# Editing a minibinder against Blautia 8-oxo-dGTP diphosphatase

Target, 8-oxo-dGTP diphosphatase from Blautia: MAKNERTELMNICMIYDDKGNVLMQNRRKKVWPGVTFPGGHVELGESLVLSVIREIKEETGLDIEDVRLCGVKEWFEEDGTRAMVFFYKTCKYSGTLRSSREGEVFWAPLNKLKEYSLASDFERNLELFLSEEISELFYDPEEEHVLKSY

Starting binder: GLTREEQEQALAIELFRLHRELDEARKAGDDPERARELKAEKSEVAIELAELMGGEDFNFTEVIRRLRRRRR

The two are predicted to dock like this:
Amino acid sequence: MAKNERTELMNICMIYDDKGNVLMQNRRKKVWPGVTFPGGHVELGESLVLSVIREIKEETGLDIEDVRLCGVKEWFEEDGTRAMVFFYKTCKYSGTLRSSREGEVFWAPLNKLKEYSLASDFERNLELFLSEEISELFYDPEEEHVLKSY
Amino acid sequence: GLTREEQEQALAIELFRLHRELDEARKAGDDPERARELKAEKSEVAIELAELMGGEDFNFTEVIRRLRRRRR
Repeated sequence: MAKNERTELMNICMIYDDKGNVLMQNRRKKVWPGVTFPGGHVELGESLVLSVIREIKEETGLDIEDVRLCGVKEWFEEDGTRAMVFFYKTCKYSGTLRSSREGEVFWAPLNKLKEYSLASDFERNLELFLSEEISELFYDPEEEHVLKSY
Repeated sequence: GLTREEQEQALAIELFRLHRELDEARKAGDDPERARELKAEKSEVAIELAELMGGEDFNFTEVIRRLRRRRR
């Protein structure tokens, strides 16, 4: 018999340009505060790709295309729910940048990101976007506070 | 010579160029040798950028170690 598991599905997108910049968001929420890439959650019944396109439009005003899945990040909530974040990247965007109530958005040079108050795990998250050698970051419930790469 | 900051910026620009070219090569699918070369080039640039950016505030050192081990 198949095993069933509650899941919470989310996304994050690294949008980059030809000058070494990435689009950042300064999150206004108490959960996972700080500067990181924009994203949100997947709605019930929604395609993963269409979800990230919708979230980016809502949060940044940009229309994005040619999103590419870089990998996933997973952990388990206290109630046993598997949280999954799908990591996407793209350099194909159009439209006019605008911030939203989710937080201010802005372009920043990749090499200057250390100057910002980054959201937790940002450096490890960046590993999925930059490396061709891993596709998963996993908080193993058997090893407290240990983030593994696969 | 370039300053450290200018070197980091140049590497970020190159990394993102390789990102785009690798994605385009994979979509085209007509030159697997080129895709392999772009992937290797991108990995080398990512390592170099991580080494320059690395320090107490960034955990890029772990990425470098893994990339170097896999090339063996």

All structures and outcomes below are computed predictions, unverified by experiment.

## Trial 1

The edit is I to R at binder position 64, a helix 3 site without steady target contact. The calculation favors it over the starting design, and it becomes the parent, the best design so far. R64 also lacks steady contact. Elsewhere, binder E8 gains a hydrogen bond to target N111 and binder S43 to target E133, while binder F58 loses some packing, so any benefit is probably indirect.

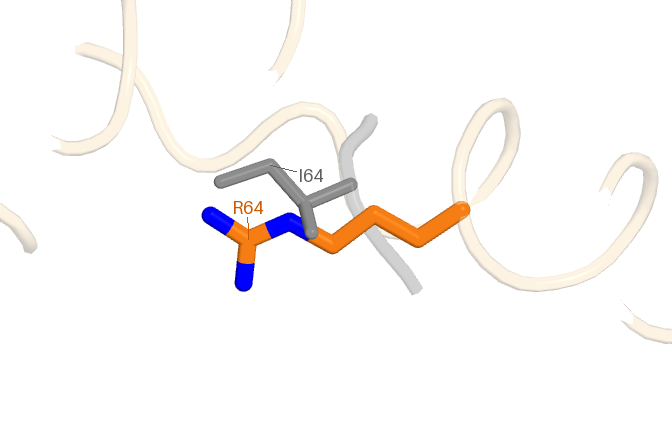
I to R at position 64, with the old side chain gray and the new orange; target residues, blue in close-ups, are too distant to appear. In every panel, a dashed line is a polar contact in that particular model; the description keeps to bonds found in a majority of the models.

## Trial 2

Binder L67, in helix 3, lies against target E133 and is changed to I. Predicted affinity is essentially unchanged, and the parent stays. I67 keeps the contact, as might be expected of a similarly sized hydrophobic residue.

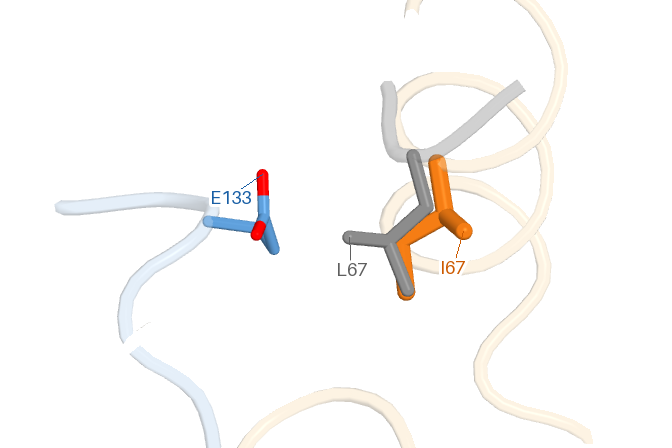
L to I at position 67, beside target E133.

## Trial 3

The edit is H to M at position 19 in helix 1, where histidine touches target Y16 and L130 and hydrogen-bonds to K89. Predicted affinity is much higher, and this design becomes the parent. M19 rests against target Y16 and K89 without the hydrogen bond, and binder K42 gains one to the target L130 backbone. A flexible, nonpolar side chain probably suits this partly hydrophobic site better than a polar ring.

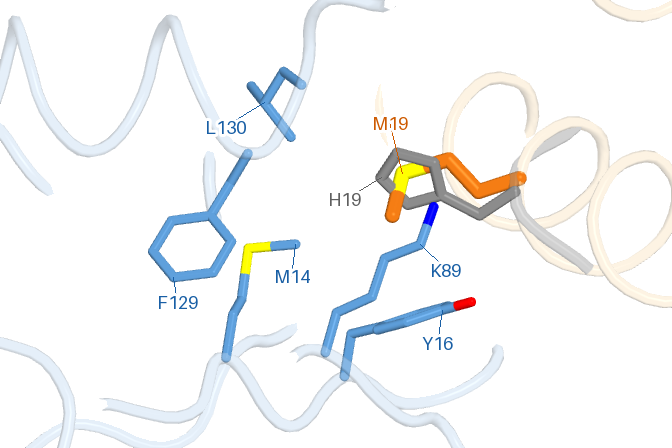
H to M at position 19, with target M14, Y16, K89, F129 and L130.

## Trial 4

The edit is N to Q at position 59, a loop residue with a backbone hydrogen bond to target E123. The calculation has no clear preference, so the parent is kept. Q59 retains the bond, which appears indifferent to the longer side chain.

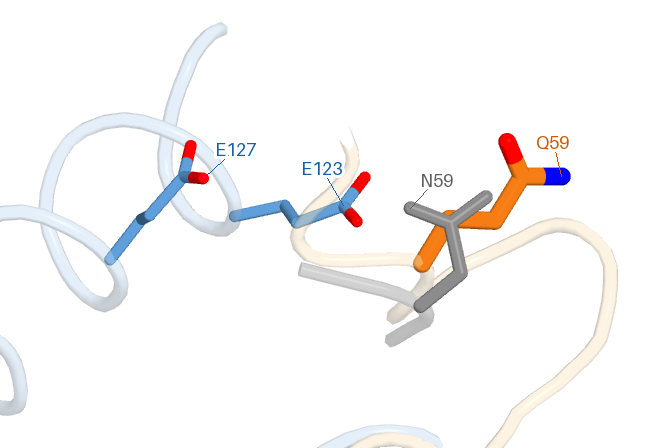
N to Q at position 59, near target E123 and E127.

## Trial 5

This trial combines A to L at position 46 in helix 2, D to L at loop position 57, and L to I at position 67. In the parent, A46 grazes target L130, D57 grazes target E123, and L67 contacts target E133.

The combination is favored by the calculation and becomes the parent. L57 settles against target L113, F122 and L126, while L46 remains marginal and I67 has no steady contact. Binder F58 gains target L110 and L130 but leaves K114. Replacing an acid near target E123 with a leucine that reaches hydrophobic residues is a plausible explanation, although that edit is never tested alone.

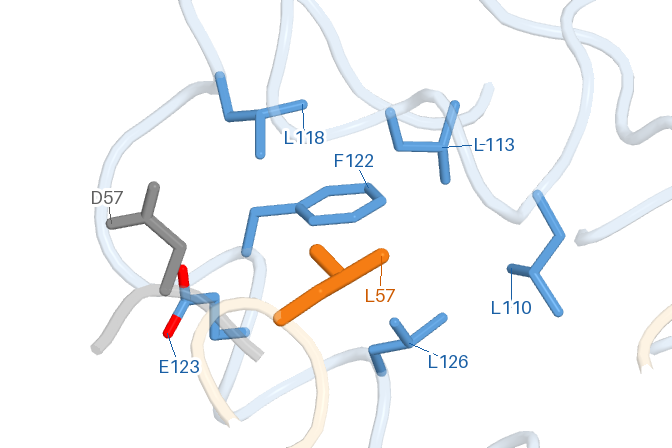
D to L at position 57, with the old binder laid onto the new pose, near target L113, F122, E123 and L126.

## Trial 6

The edit is E to I at position 5 in helix 1, where glutamate forms a salt bridge with target K112. Predicted affinity holds level, and the parent stays. I5 only brushes target N111 and K112, suggesting that the salt bridge contributes little.

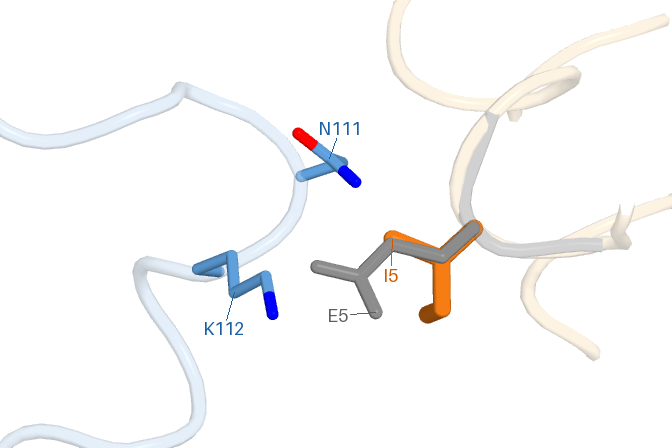
E to I at position 5, beside target N111 and K112.

## Trial 7

Binder E62, in helix 3, hydrogen-bonds to target S131 and lies against the like-charged E133. Changing E to I at position 62 leaves predicted affinity about the same, and the edit is dropped. I62 still touches target E133. Relief of charge repulsion may offset the lost hydrogen bond.

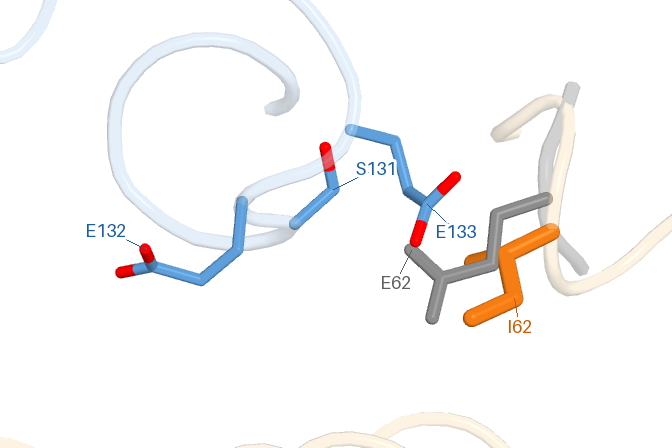
E to I at position 62, with target S131, E132 and E133.

## Trial 8

The edits are I to Q at position 13 and E to L at position 24, both in helix 1, and L to F at position 57. Beforehand, I13 touches target K19, E24 sits near the like-charged target D66, and L57 contacts target L113, F122 and L126.

The calculation rates the set about equal to the parent, which is retained. Q13 adds a hydrogen bond to the target D18 backbone, L24 has no steady contact, and F57 extends its reach to target K114, L118 and E123. Binder M19 loses target L130. Leucine may already provide the useful packing at position 57, though the edits could mask one another.

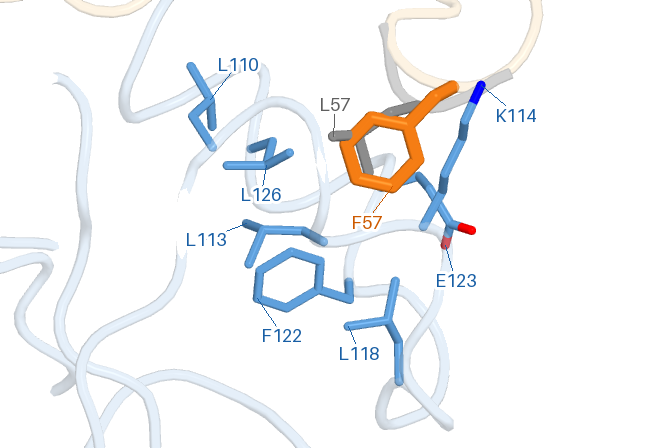
L to F at position 57, among target L113, K114, L118, F122, E123 and L126.

## Trial 9

The edit is E to H at position 56, a loop residue that just reaches target K114 and E123. No clear change in predicted affinity follows, and the parent stands. H56 has no steady contact, consistent with a peripheral site.

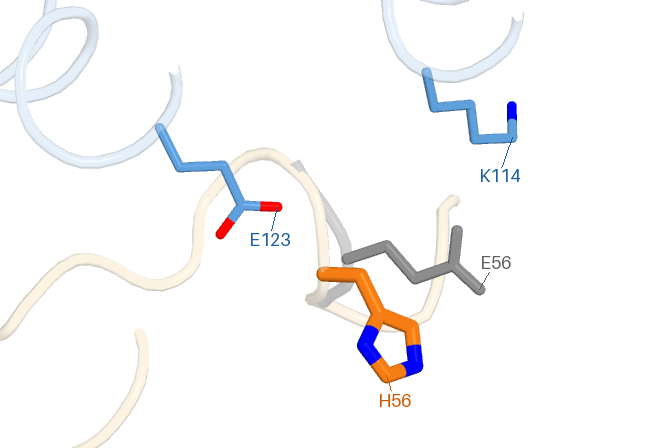
E to H at position 56, near target K114 and E123.

## Trial 10

The edit is E to A at position 5, which in the parent pairs with target K112. It is neither favored nor disfavored by the calculation and is not kept. A5 makes only a backbone hydrogen bond with target N111, again implying that the charge pair is dispensable.

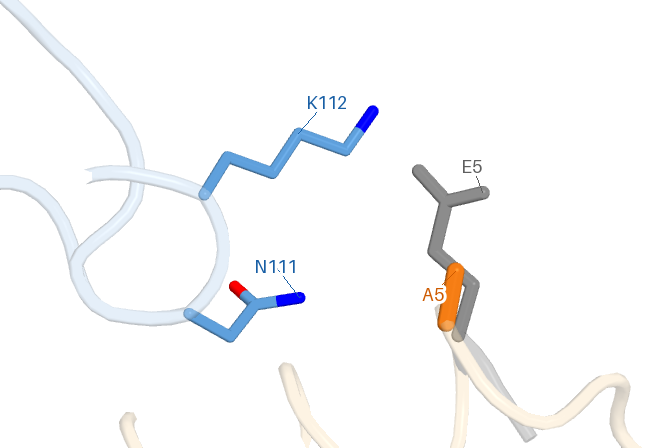
E to A at position 5, beside target N111 and K112.

## Trial 11

This trial makes F to D at position 16 in helix 1, K to A at position 42 in helix 2, and F to I at loop position 58. F16 lies against target Y16, G20, N21, V22 and L110. K42 hydrogen-bonds to the target L130 backbone and forms a salt bridge with E132. F58 contacts target L110, L126 and L130.

The combination is strongly disfavored by the calculation, and the parent remains. The variant cannot be placed reliably on the target, so its contacts are unknown. Putting a charge into the largely nonpolar site of F16 is a likely cause, but losing the K42 interactions or the F58 ring could matter as much.

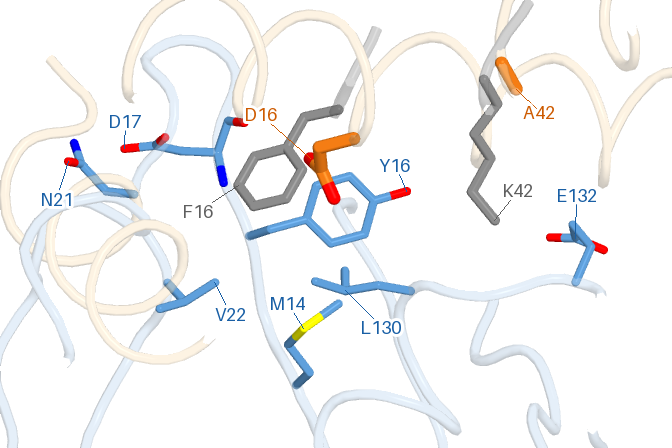
F to D at position 16 and K to A at position 42, laid onto the parent's pose, with target Y16, N21, V22, L130 and E132.

## Trial 12

The edit is L to F at position 22 in helix 1, where leucine touches target E132. Predicted affinity is comparable, so the parent is unchanged. F22 meets the same glutamate, which probably offers little nonpolar surface for a larger ring.

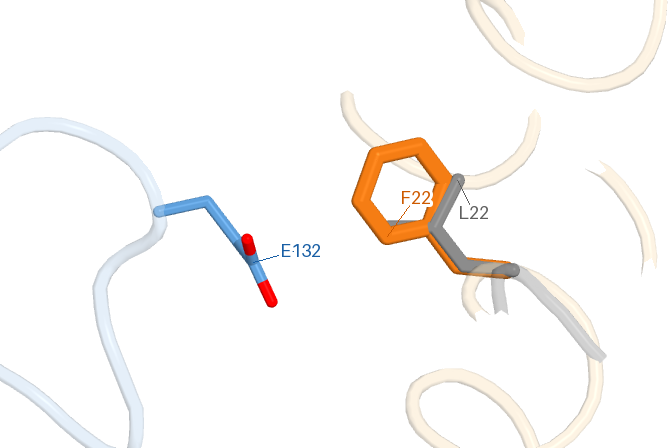
L to F at position 22, beside target E132.

## Trial 13

Binder E5, the partner of target K112, is changed to V. The calculation finds little difference, and the parent is kept. Like isoleucine, valine only skims target N111 and K112, apparently gaining little from branching.

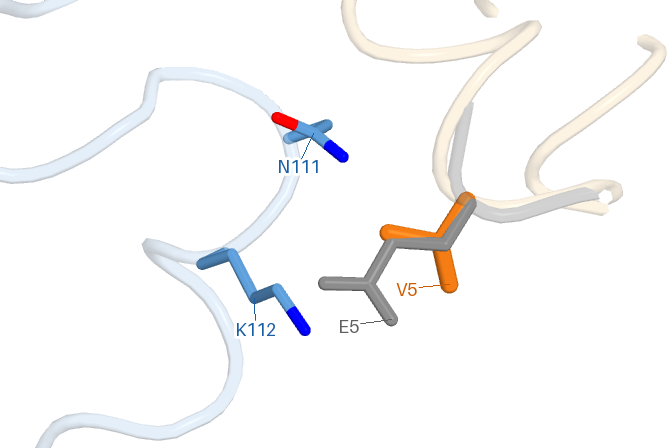
E to V at position 5, beside target N111 and K112.

## Trial 14

The edits are E to L at position 5, R to Q at position 26 in helix 1, and E to K at position 56. E5 and R26 form salt bridges with target K112 and E132, respectively, while E56 grazes target K114 and E123.

Predicted affinity stays near that of the parent, which is retained. L5 rests against target K112, Q26 only brushes target R68 and E132, and K56 has no steady contact. Neither salt bridge seems essential, although compensation among the edits is possible.

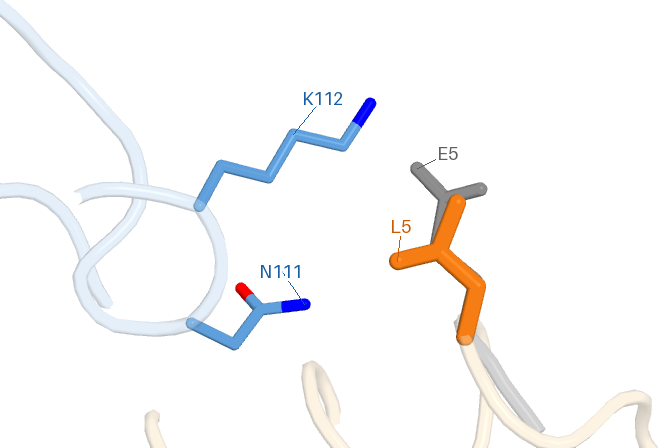
E to L at position 5, beside target N111 and K112.

## Trial 15

The edit is K to Y at position 27 in helix 1, where lysine lightly touches target D66 and R68. The calculation is indifferent, and the edit is not carried forward. Y27 lies against target R68, but binder D23 loses its contacts with that residue, so the changes may cancel.

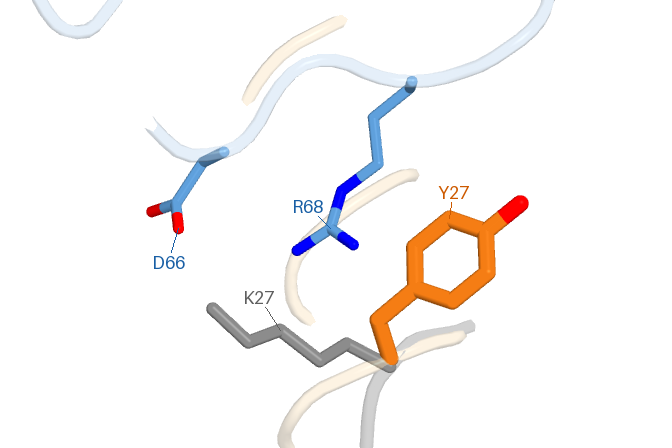
K to Y at position 27, near target D66 and R68.

## Trial 16

The edit is K to Y at position 42, where lysine bonds to the target L130 backbone and pairs with E132. Predicted affinity is similar, and the parent stays. Y42 keeps the hydrogen bond and lies against both residues, which may make up for the missing salt bridge.

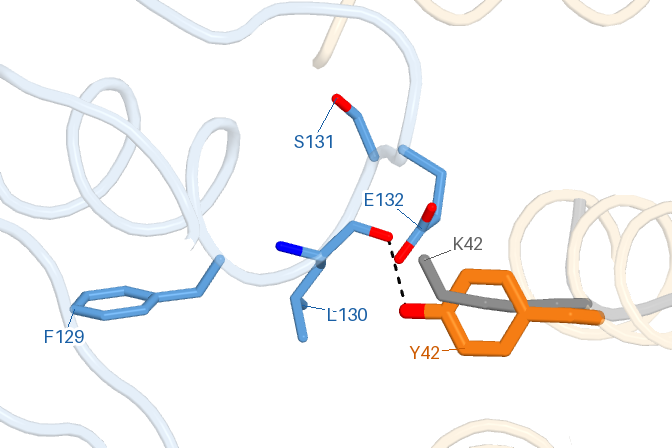
K to Y at position 42, with target F129, L130, S131 and E132.

## Best design and target preferences

The best design comes from trial 5 and has much higher predicted affinity than the start. It carries H to M at position 19, A to L at 46, D to L at 57, I to R at 64 and L to I at 67.

Final sequence: GLTREEQEQALAIELFRLMRELDEARKAGDDPERARELKAEKSEVLIELAELMGGELFNFTEVRRRIRRRRR

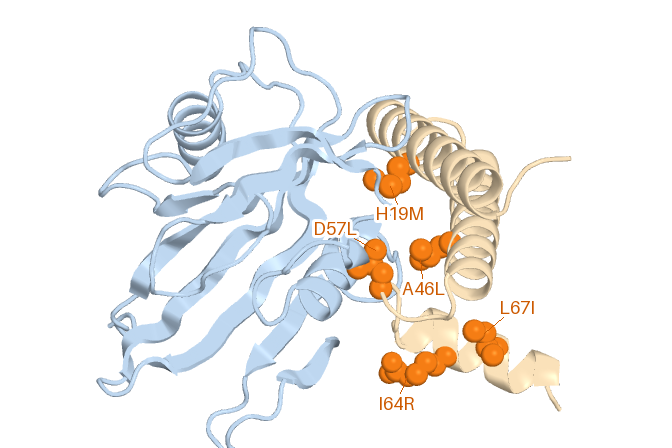
The final complex, with the target pale blue, the binder pale orange and the changed side chains as orange spheres.

The predictions favor nonpolar coverage of target Y16, V22, L110, L113, F122, L126 and L130. Binder F16, M19, L57, F58 and F60 supply it. Methionine over histidine at position 19 is the clearest single-edit gain. Position 57 appears to suit leucine or phenylalanine, although both are tested only alongside other edits. At position 42, lysine and tyrosine serve about equally, each hydrogen-bonding to the target L130 backbone. Arginine is favored over isoleucine at position 64 despite making no steady contact.

The edits tried at binder positions 5, 22, 27, 56, 59 and 62 bring no predicted gain, and added hydrophobic bulk beside charged target residues achieves little. The predictions argue most strongly against giving up the F16 and F58 rings and the K42 side chain together.